# Side-chain swaps in a minibinder against a periplasmic heavy metal sensor

The target is a periplasmic heavy metal sensor from Flavobacteriaceae. Its site combines a valine-rich strand, the acidic tail that follows it, and the start of a nearby helix.

Target sequence: MKYIFWIAIALCSFQAMGQDPYLQNSTQESEYISEEITKQYRGKMGMPVDQTTRFMNKIEEFVLRKQKIDAMDVPVSEKLDLLQQLSDQETAEMANILTRRQLRKYRRLKKKIQPVQVVVGEVED

Starting binder, 73 residues: GKLYKAVLYRPPEDSDIPYAEMKVFDEDVEGPSIYSDNAVVILMFKKSKVKGMSDEEVVAKAERKTKLPLLLQ

Structure prediction before any mutation:
Amino acid sequence: MKYIFWIAIALCSFQAMGQDPYLQNSTQESEYISEEITKQYRGKMGMPVDQTTRFMNKIEEFVLRKQKIDAMDVPVSEKLDLLQQLSDQETAEMANILTRRQLRKYRRLKKKIQPVQVVVGEVED
Amino acid sequence: GKLYKAVLYRPPEDSDIPYAEMKVFDEDVEGPSIYSDNAVVILMFKKSKVKGMSDEEVVAKAERKTKLPLLLQ
Repeated sequence: MKYIFWIAIALCSFQAMGQDPYLQNSTQESEYISEEITKQYRGKMGMPVDQTTRFMNKIEEFVLRKQKIDAMDVPVSEKLDLLQQLSDQETAEMANILTRRQLRKYRRLKKKIQPVQVVVGEVED
Repeated sequence: GKLYKAVLYRPPEDSDIPYAEMKVFDEDVEGPSIYSDNAVVILMFKKSKVKGMSDEEVVAKAERKTKLPLLLQ
């Protein structure tokens, strides 16, 4: 059930990148994904509104960067390495937004909310 | 080299689910299932494309796409 949710998000992102002009800008899709991710963190980390806004903007930055990695024509093993590096960089940048207590919570929650994984949509040969 | 664990789920023919799903896990993951949340790769196969394929043929297709050696669970 939760995997159907992630598959739907990935398929939607994949189609947007392959069918419409997709720029490195905030889009309705990336804003939606970022908002849904932020909701999963917000209640568990106790963020006030201004902190939540900064957190969500940072999440969206990394959602867009992940979409670029997902679109690369490289082996899955290389994508996994790049996604891990991206995840580590997001954590480093969250240290500028979150308190130490919130950052510890973010690291633990992230394994479930933003797992490092590659979703390969419709496999073709 | 490192061998990954693969779990394949084929939806029932009479369901509305349009894709078969393969989850790929690191070698050290014990007892992975389609419900496990620690997969490193998720592949989607259109149900009609895999209907006539054996599990071994689906694994071979996944290996070509991912460049990962896979052991079906």

The binder's third strand pairs with the target's backbone at Val118, Val120 and Val123. None of these binders has been made or assayed; all structures and outcomes are computed. Each variant is built from the best design so far and compared with it, and swaps carry forward only where stated.

## M44F/K65H

What happens with phenylalanine in the binder's third strand and histidine in its helix?

Prediction: The variant is superior by the score, and both swaps carry forward. Phe44 keeps methionine's backbone hydrogen bonds to target Val120 and Val123 and its contact with Gly121. His65 rests against the same two valines as lysine did. These unchanged contacts neither explain the gain nor single out either swap.

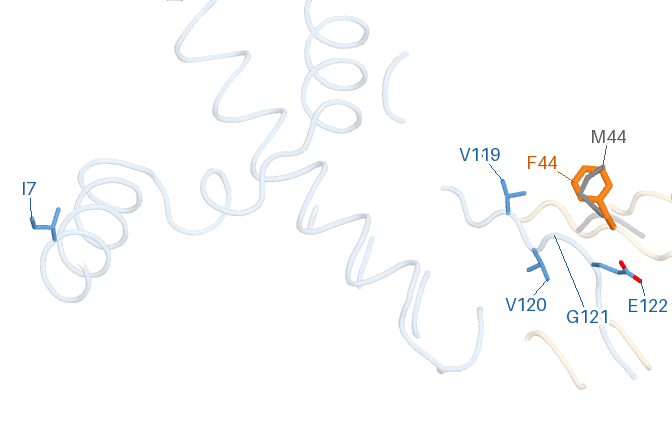
M44F, with the old side chain gray, the new one orange, and target residues including Val119, Val120 and Gly121 blue. The close-ups each come from a single predicted structure, whose polar contacts are dashed; only those that persist from model to model count as bonds in the text.

## L43W

How does tryptophan fare in place of leucine in the third strand?

Prediction: It is expected to impair binding. Leu43 touches target Val120 and Val123, whereas Trp43 reaches only Val120. Binder Phe44 also loses its backbone bond to Val123, and binder His65 its contact with Val120, suggesting that the bulky ring disturbs the strand pairing.

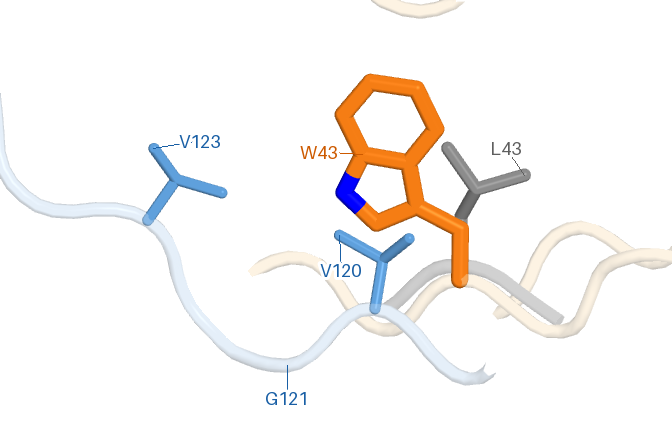
L43W beside target Val120, Gly121 and Val123.

## K49R/T66M

What follows from arginine in a binder loop and methionine in the helix?

Prediction: The pair is inferior by the score. Arg49 preserves lysine's salt bridge to target Asp125. Met66 still touches target Val76 but lacks threonine's backbone hydrogen bonds to Val76 and Ser77. That loss is a plausible cause, though neither swap is tried alone.

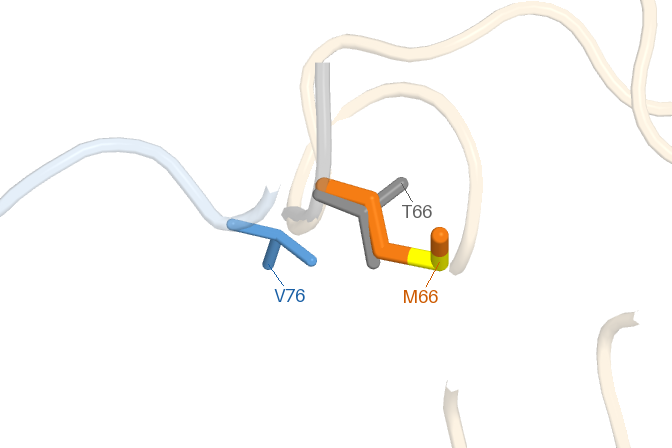
T66M near target Val76, with the old binder laid onto the new pose.

## Y19N

Does exchanging a second-strand tyrosine for asparagine matter?

Prediction: Computed binding stays about the same. Tyr19 leans on target Glu122, while the shorter Asn19 finds no steady partner, so that contact appears dispensable.

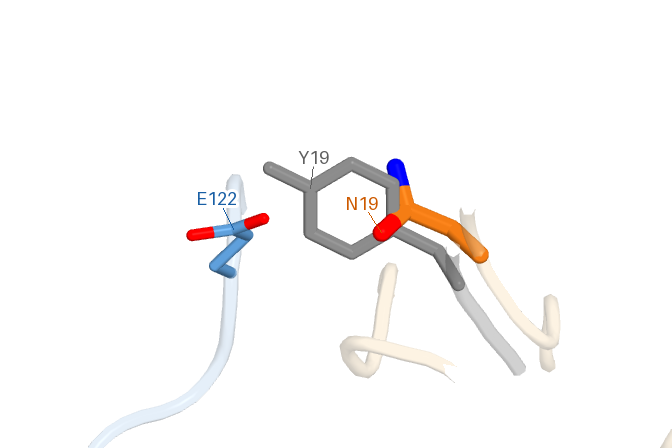
Y19N with target Glu122.

## V40I

What does one extra carbon do at binder position 40?

Prediction: The two designs are comparable by the score. Like valine, Ile40 sits in the third strand against target Leu80 and bonds to the backbone of Val118. The added carbon finds no new partner.

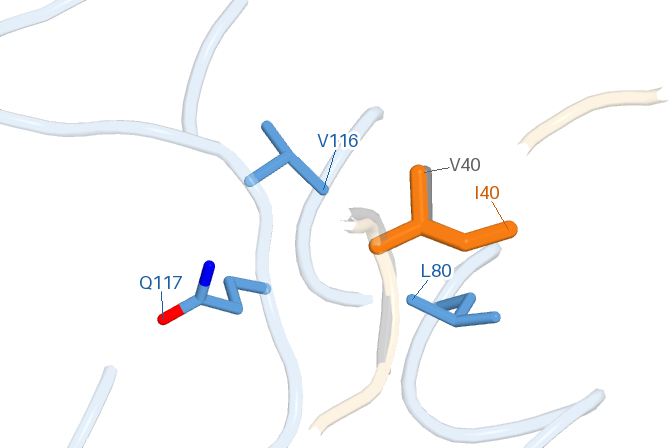
V40I near target Leu80, Val116 and Gln117, with the old binder laid onto the new pose.

## V41M

How does methionine compare with valine at the next position in the strand?

Prediction: It is predicted to diminish binding sharply. Val41 nestles against target Val76 and Leu80, but with Met41 the binder cannot be placed reliably. The longer side chain may not fit that space.

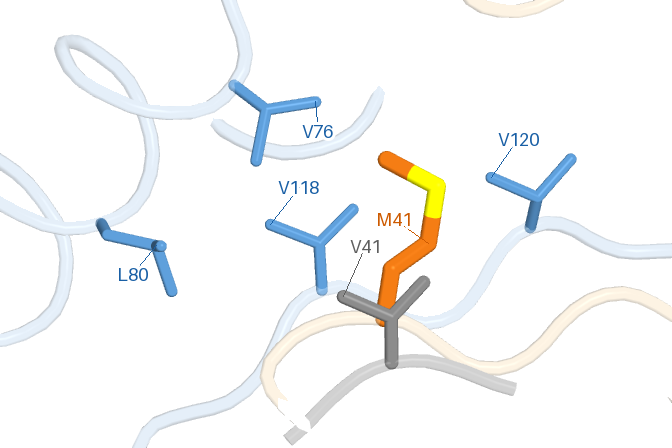
V41M with target Val76, Leu80, Val118 and Val120.

## Y19K/A39S

What comes of lysine in the second strand and serine just before the third?

Prediction: This variant is far inferior by the score. Beforehand, Tyr19 touches target Glu122 and the backbone of Ala39 bonds to target Gln117. Afterward, no dependable bound arrangement emerges, and either swap or both could be responsible.

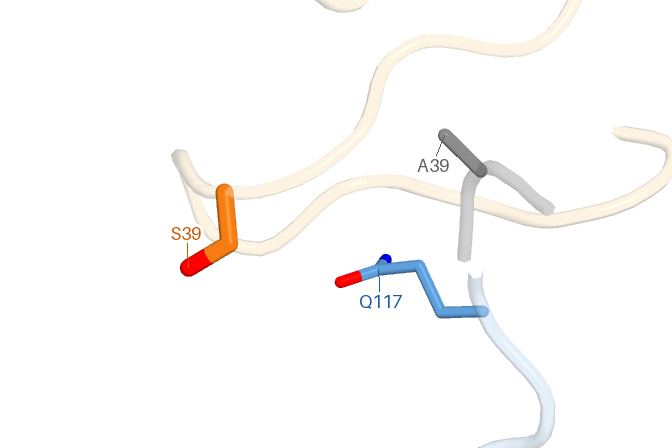
A39S near target Gln117, with the variant laid onto the earlier design's pose.

## K67F

What if a lysine in the loop after the binder's helix becomes aromatic?

Prediction: Modelled binding is essentially unchanged. Phe67 lies against target Pro75 just as lysine does, so a more hydrophobic side chain seems to add little.

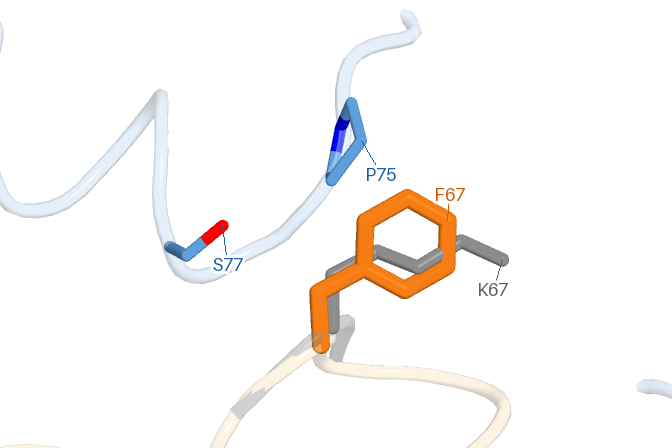
K67F beside target Pro75 and Ser77.

## K67E

And if that lysine's charge is reversed?

Prediction: The variant is about level with the best design so far. Glu67 also keeps the contact with target Pro75, which suggests that charge matters little here.

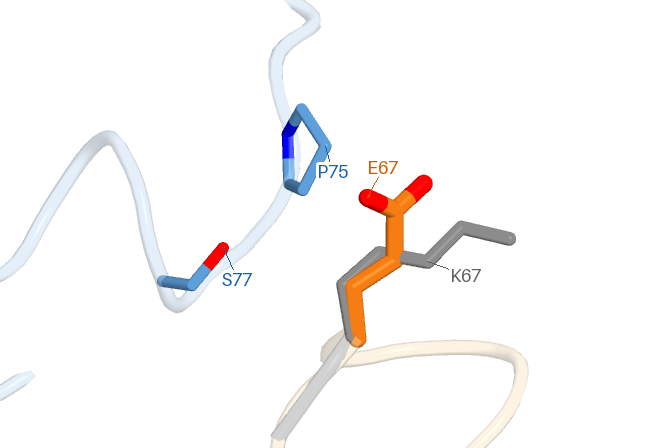
K67E beside target Pro75 and Ser77, with the old binder laid onto the new pose.

## V41A/L43G

What is the effect of shrinking two third-strand residues together?

Prediction: The swaps are predicted to impair binding severely. Val41 covers target Val76 and Leu80, and Leu43 covers target Val120 and Val123, whereas the variant has no trustworthy placement. Lost hydrophobic surface and glycine's flexibility could both contribute, but the swaps cannot be judged separately.

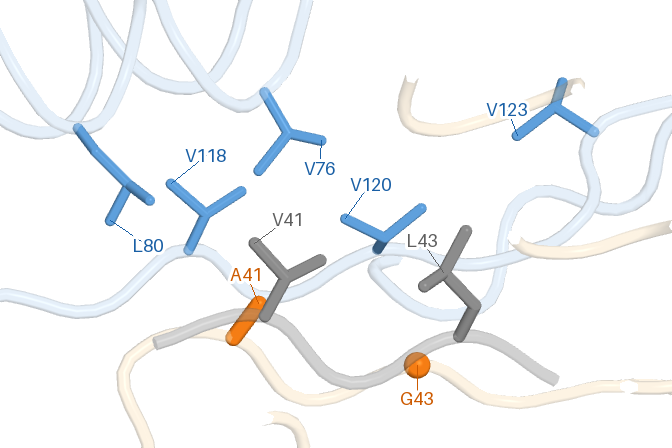
V41A/L43G with target Val76, Leu80, Val118, Val120 and Val123.

## L68A

How does the binder respond when a loop leucine is trimmed to alanine?

Prediction: The swap is predicted to boost binding and is kept. Leu68 contacts target Ser77 and Leu80, while Ala68 only grazes Val76. Binder Tyr4, Tyr19 and Val41 gain contacts with target Val76, Phe5 and Val118, respectively, and binder Lys61 stops touching target Val123. Removing bulk may let the binder settle more favorably.

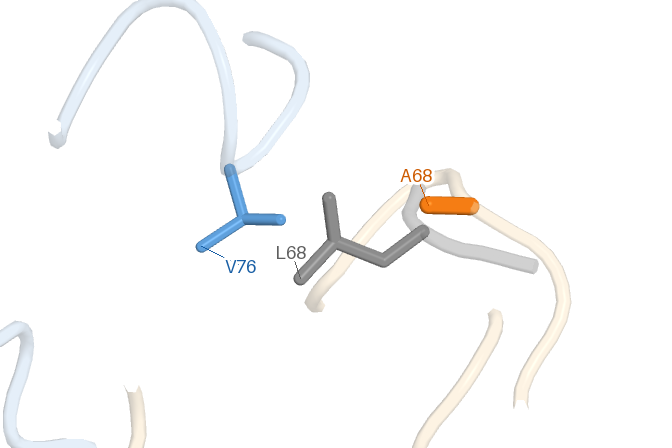
L68A near target Val76, with the old binder laid onto the new pose.

## Y19L

What does leucine do in place of the second-strand tyrosine?

Prediction: It makes no appreciable difference by the score. Leu19 gives up tyrosine's contact with target Phe5, and binder Phe44 loses one with target Ile9. Neither contact seems to contribute much.

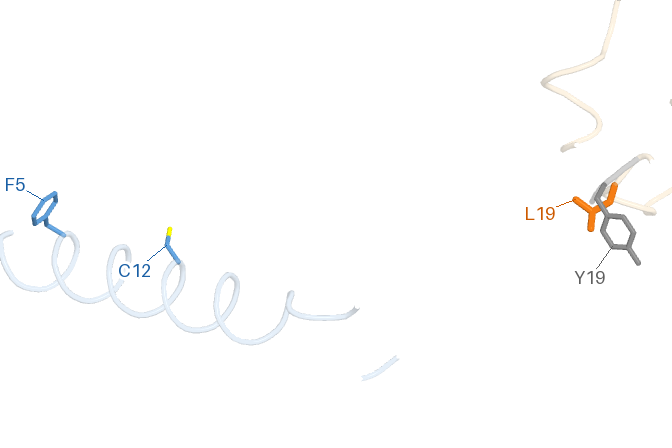
Y19L with target Phe5 and Cys12.

## V41S

What happens when a small polar residue takes position 41 in the third strand?

Prediction: Serine is predicted to improve binding, and it carries forward. Val41 touches target Val76 and Val118. Ser41 leaves Val76 but stays against Val118 and adds a hydrogen bond to its backbone, while binder Tyr19 loses target Phe5. The hydroxyl probably reinforces the strand pairing, which the side chains of valine, methionine and alanine cannot do by hydrogen bonding.

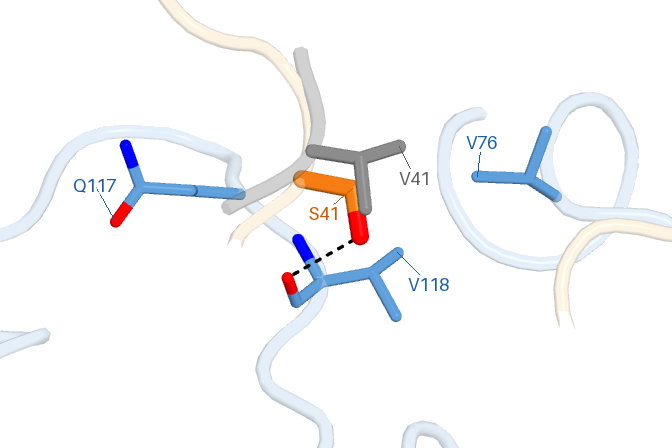
V41S beside target Val76, Gln117 and Val118.

## A39D

How does aspartate fare in the loop leading into the third strand?

Prediction: Binding is expected to diminish greatly. Ala39 bonds to target Gln117 through its backbone; Asp39 uses its side chain instead, and the binder shifts. A larger, charged residue may pull the strand's entrance out of alignment.

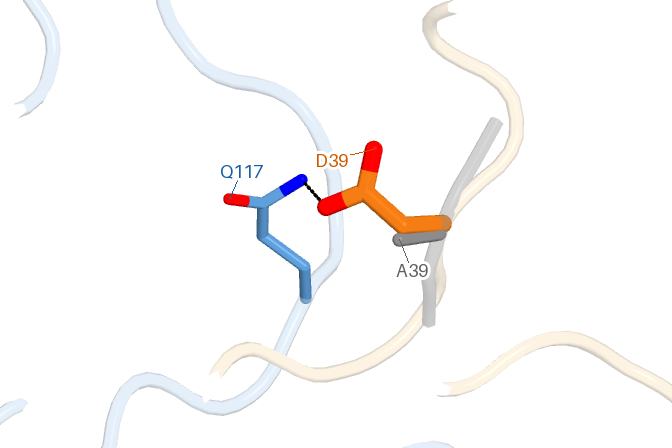
A39D with target Gln117.

## I42W

What does tryptophan do in the middle of the third strand?

Prediction: The result is inferior by the score. Trp42 retains isoleucine's contact with target Gln117 and its backbone bonds to Val118 and Val120, so the contacts leave the decline unexplained.

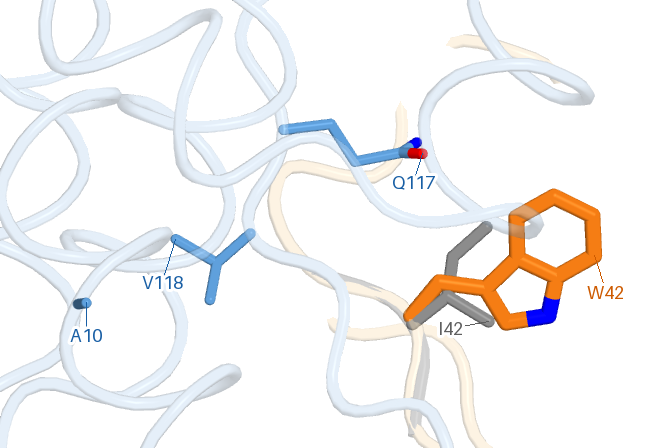
I42W near target Ala10, Gln117 and Val118.

## S41V/H65Y

What if valine returns to the strand while the helix histidine becomes tyrosine?

Prediction: Together they are predicted to impair binding. Val41 regains target Val76 but forfeits serine's hydrogen bond to Val118. Tyr65 keeps target Val120 and loses Val123, and the binder moves. Undoing V41S could account for the decline, so tyrosine's share is uncertain.

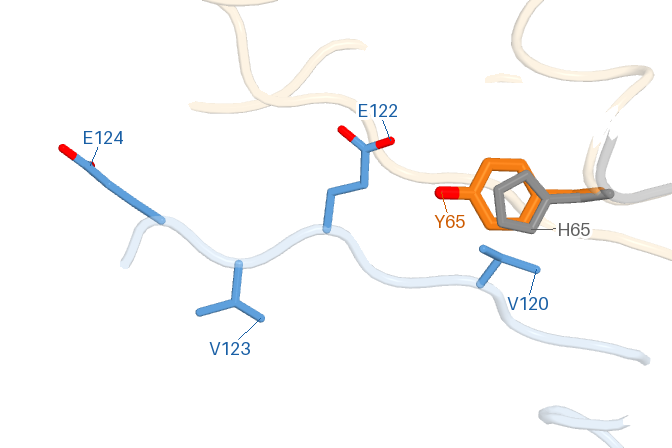
H65Y with target Val120, Glu122, Val123 and Glu124.

## K46E

Does reversing a charge at the end of the third strand matter?

Prediction: Expected binding hardly changes. Lys46 lies against target Glu122, whereas in the variant binder Glu46 and Phe44 both form backbone hydrogen bonds with it. These bonds may offset repulsion from the acidic tail.

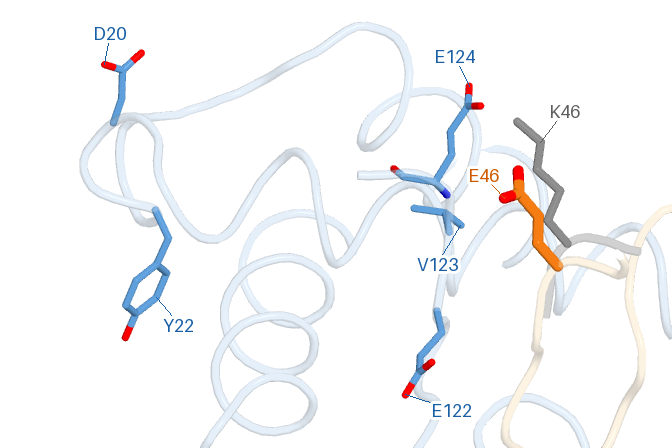
K46E near target Glu122, Val123 and Glu124.

## The resulting design

The best design overall carries V41S/M44F/K65H/L68A. It is far superior to the start by the score, and its interface is predicted with confidence.

Final sequence: GKLYKAVLYRPPEDSDIPYAEMKVFDEDVEGPSIYSDNAVSILFFKKSKVKGMSDEEVVAKAERHTKAPLLLQ

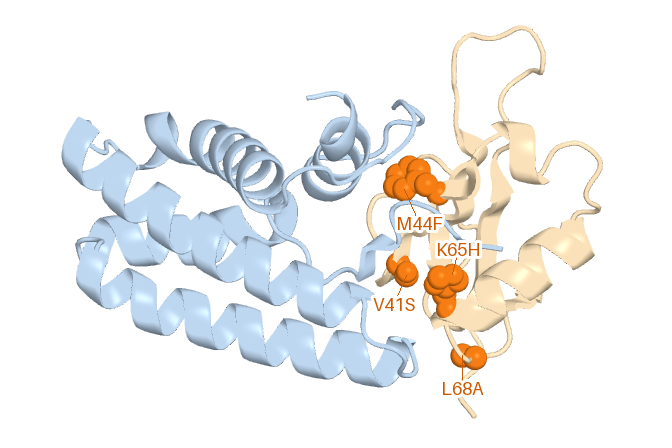
The whole final complex, with the target pale blue, the binder pale orange, and side chains that differ from the start as orange spheres.

## What this target wants from a binder

The predictions favor a binder strand whose positions 40, 42 and 44 pair with the backbone of target Val118, Val120 and Val123. Along that strand they favor valine or isoleucine at 40, a small hydrogen-bonding serine at 41, and medium-sized aliphatic residues at 42 and 43. Binder Phe44 and His65, which cover the same stretch of target, are supported only as a pair.

Around this core, binder Thr66 holds target Val76, and binder Lys49 and Lys61 form salt bridges with target Asp125. Alanine is favored at binder positions 39 and 68, while 19, 46 and 67 tolerate the single swaps tried.

The predictions argue against tryptophan at 42 or 43, methionine at 41, aspartate at 39, and shrinking 41 and 43 together. They also disfavor Y19K/A39S, K49R/T66M and S41V/H65Y as pairs. Overall, they point to side chains that leave room for the two backbones to meet.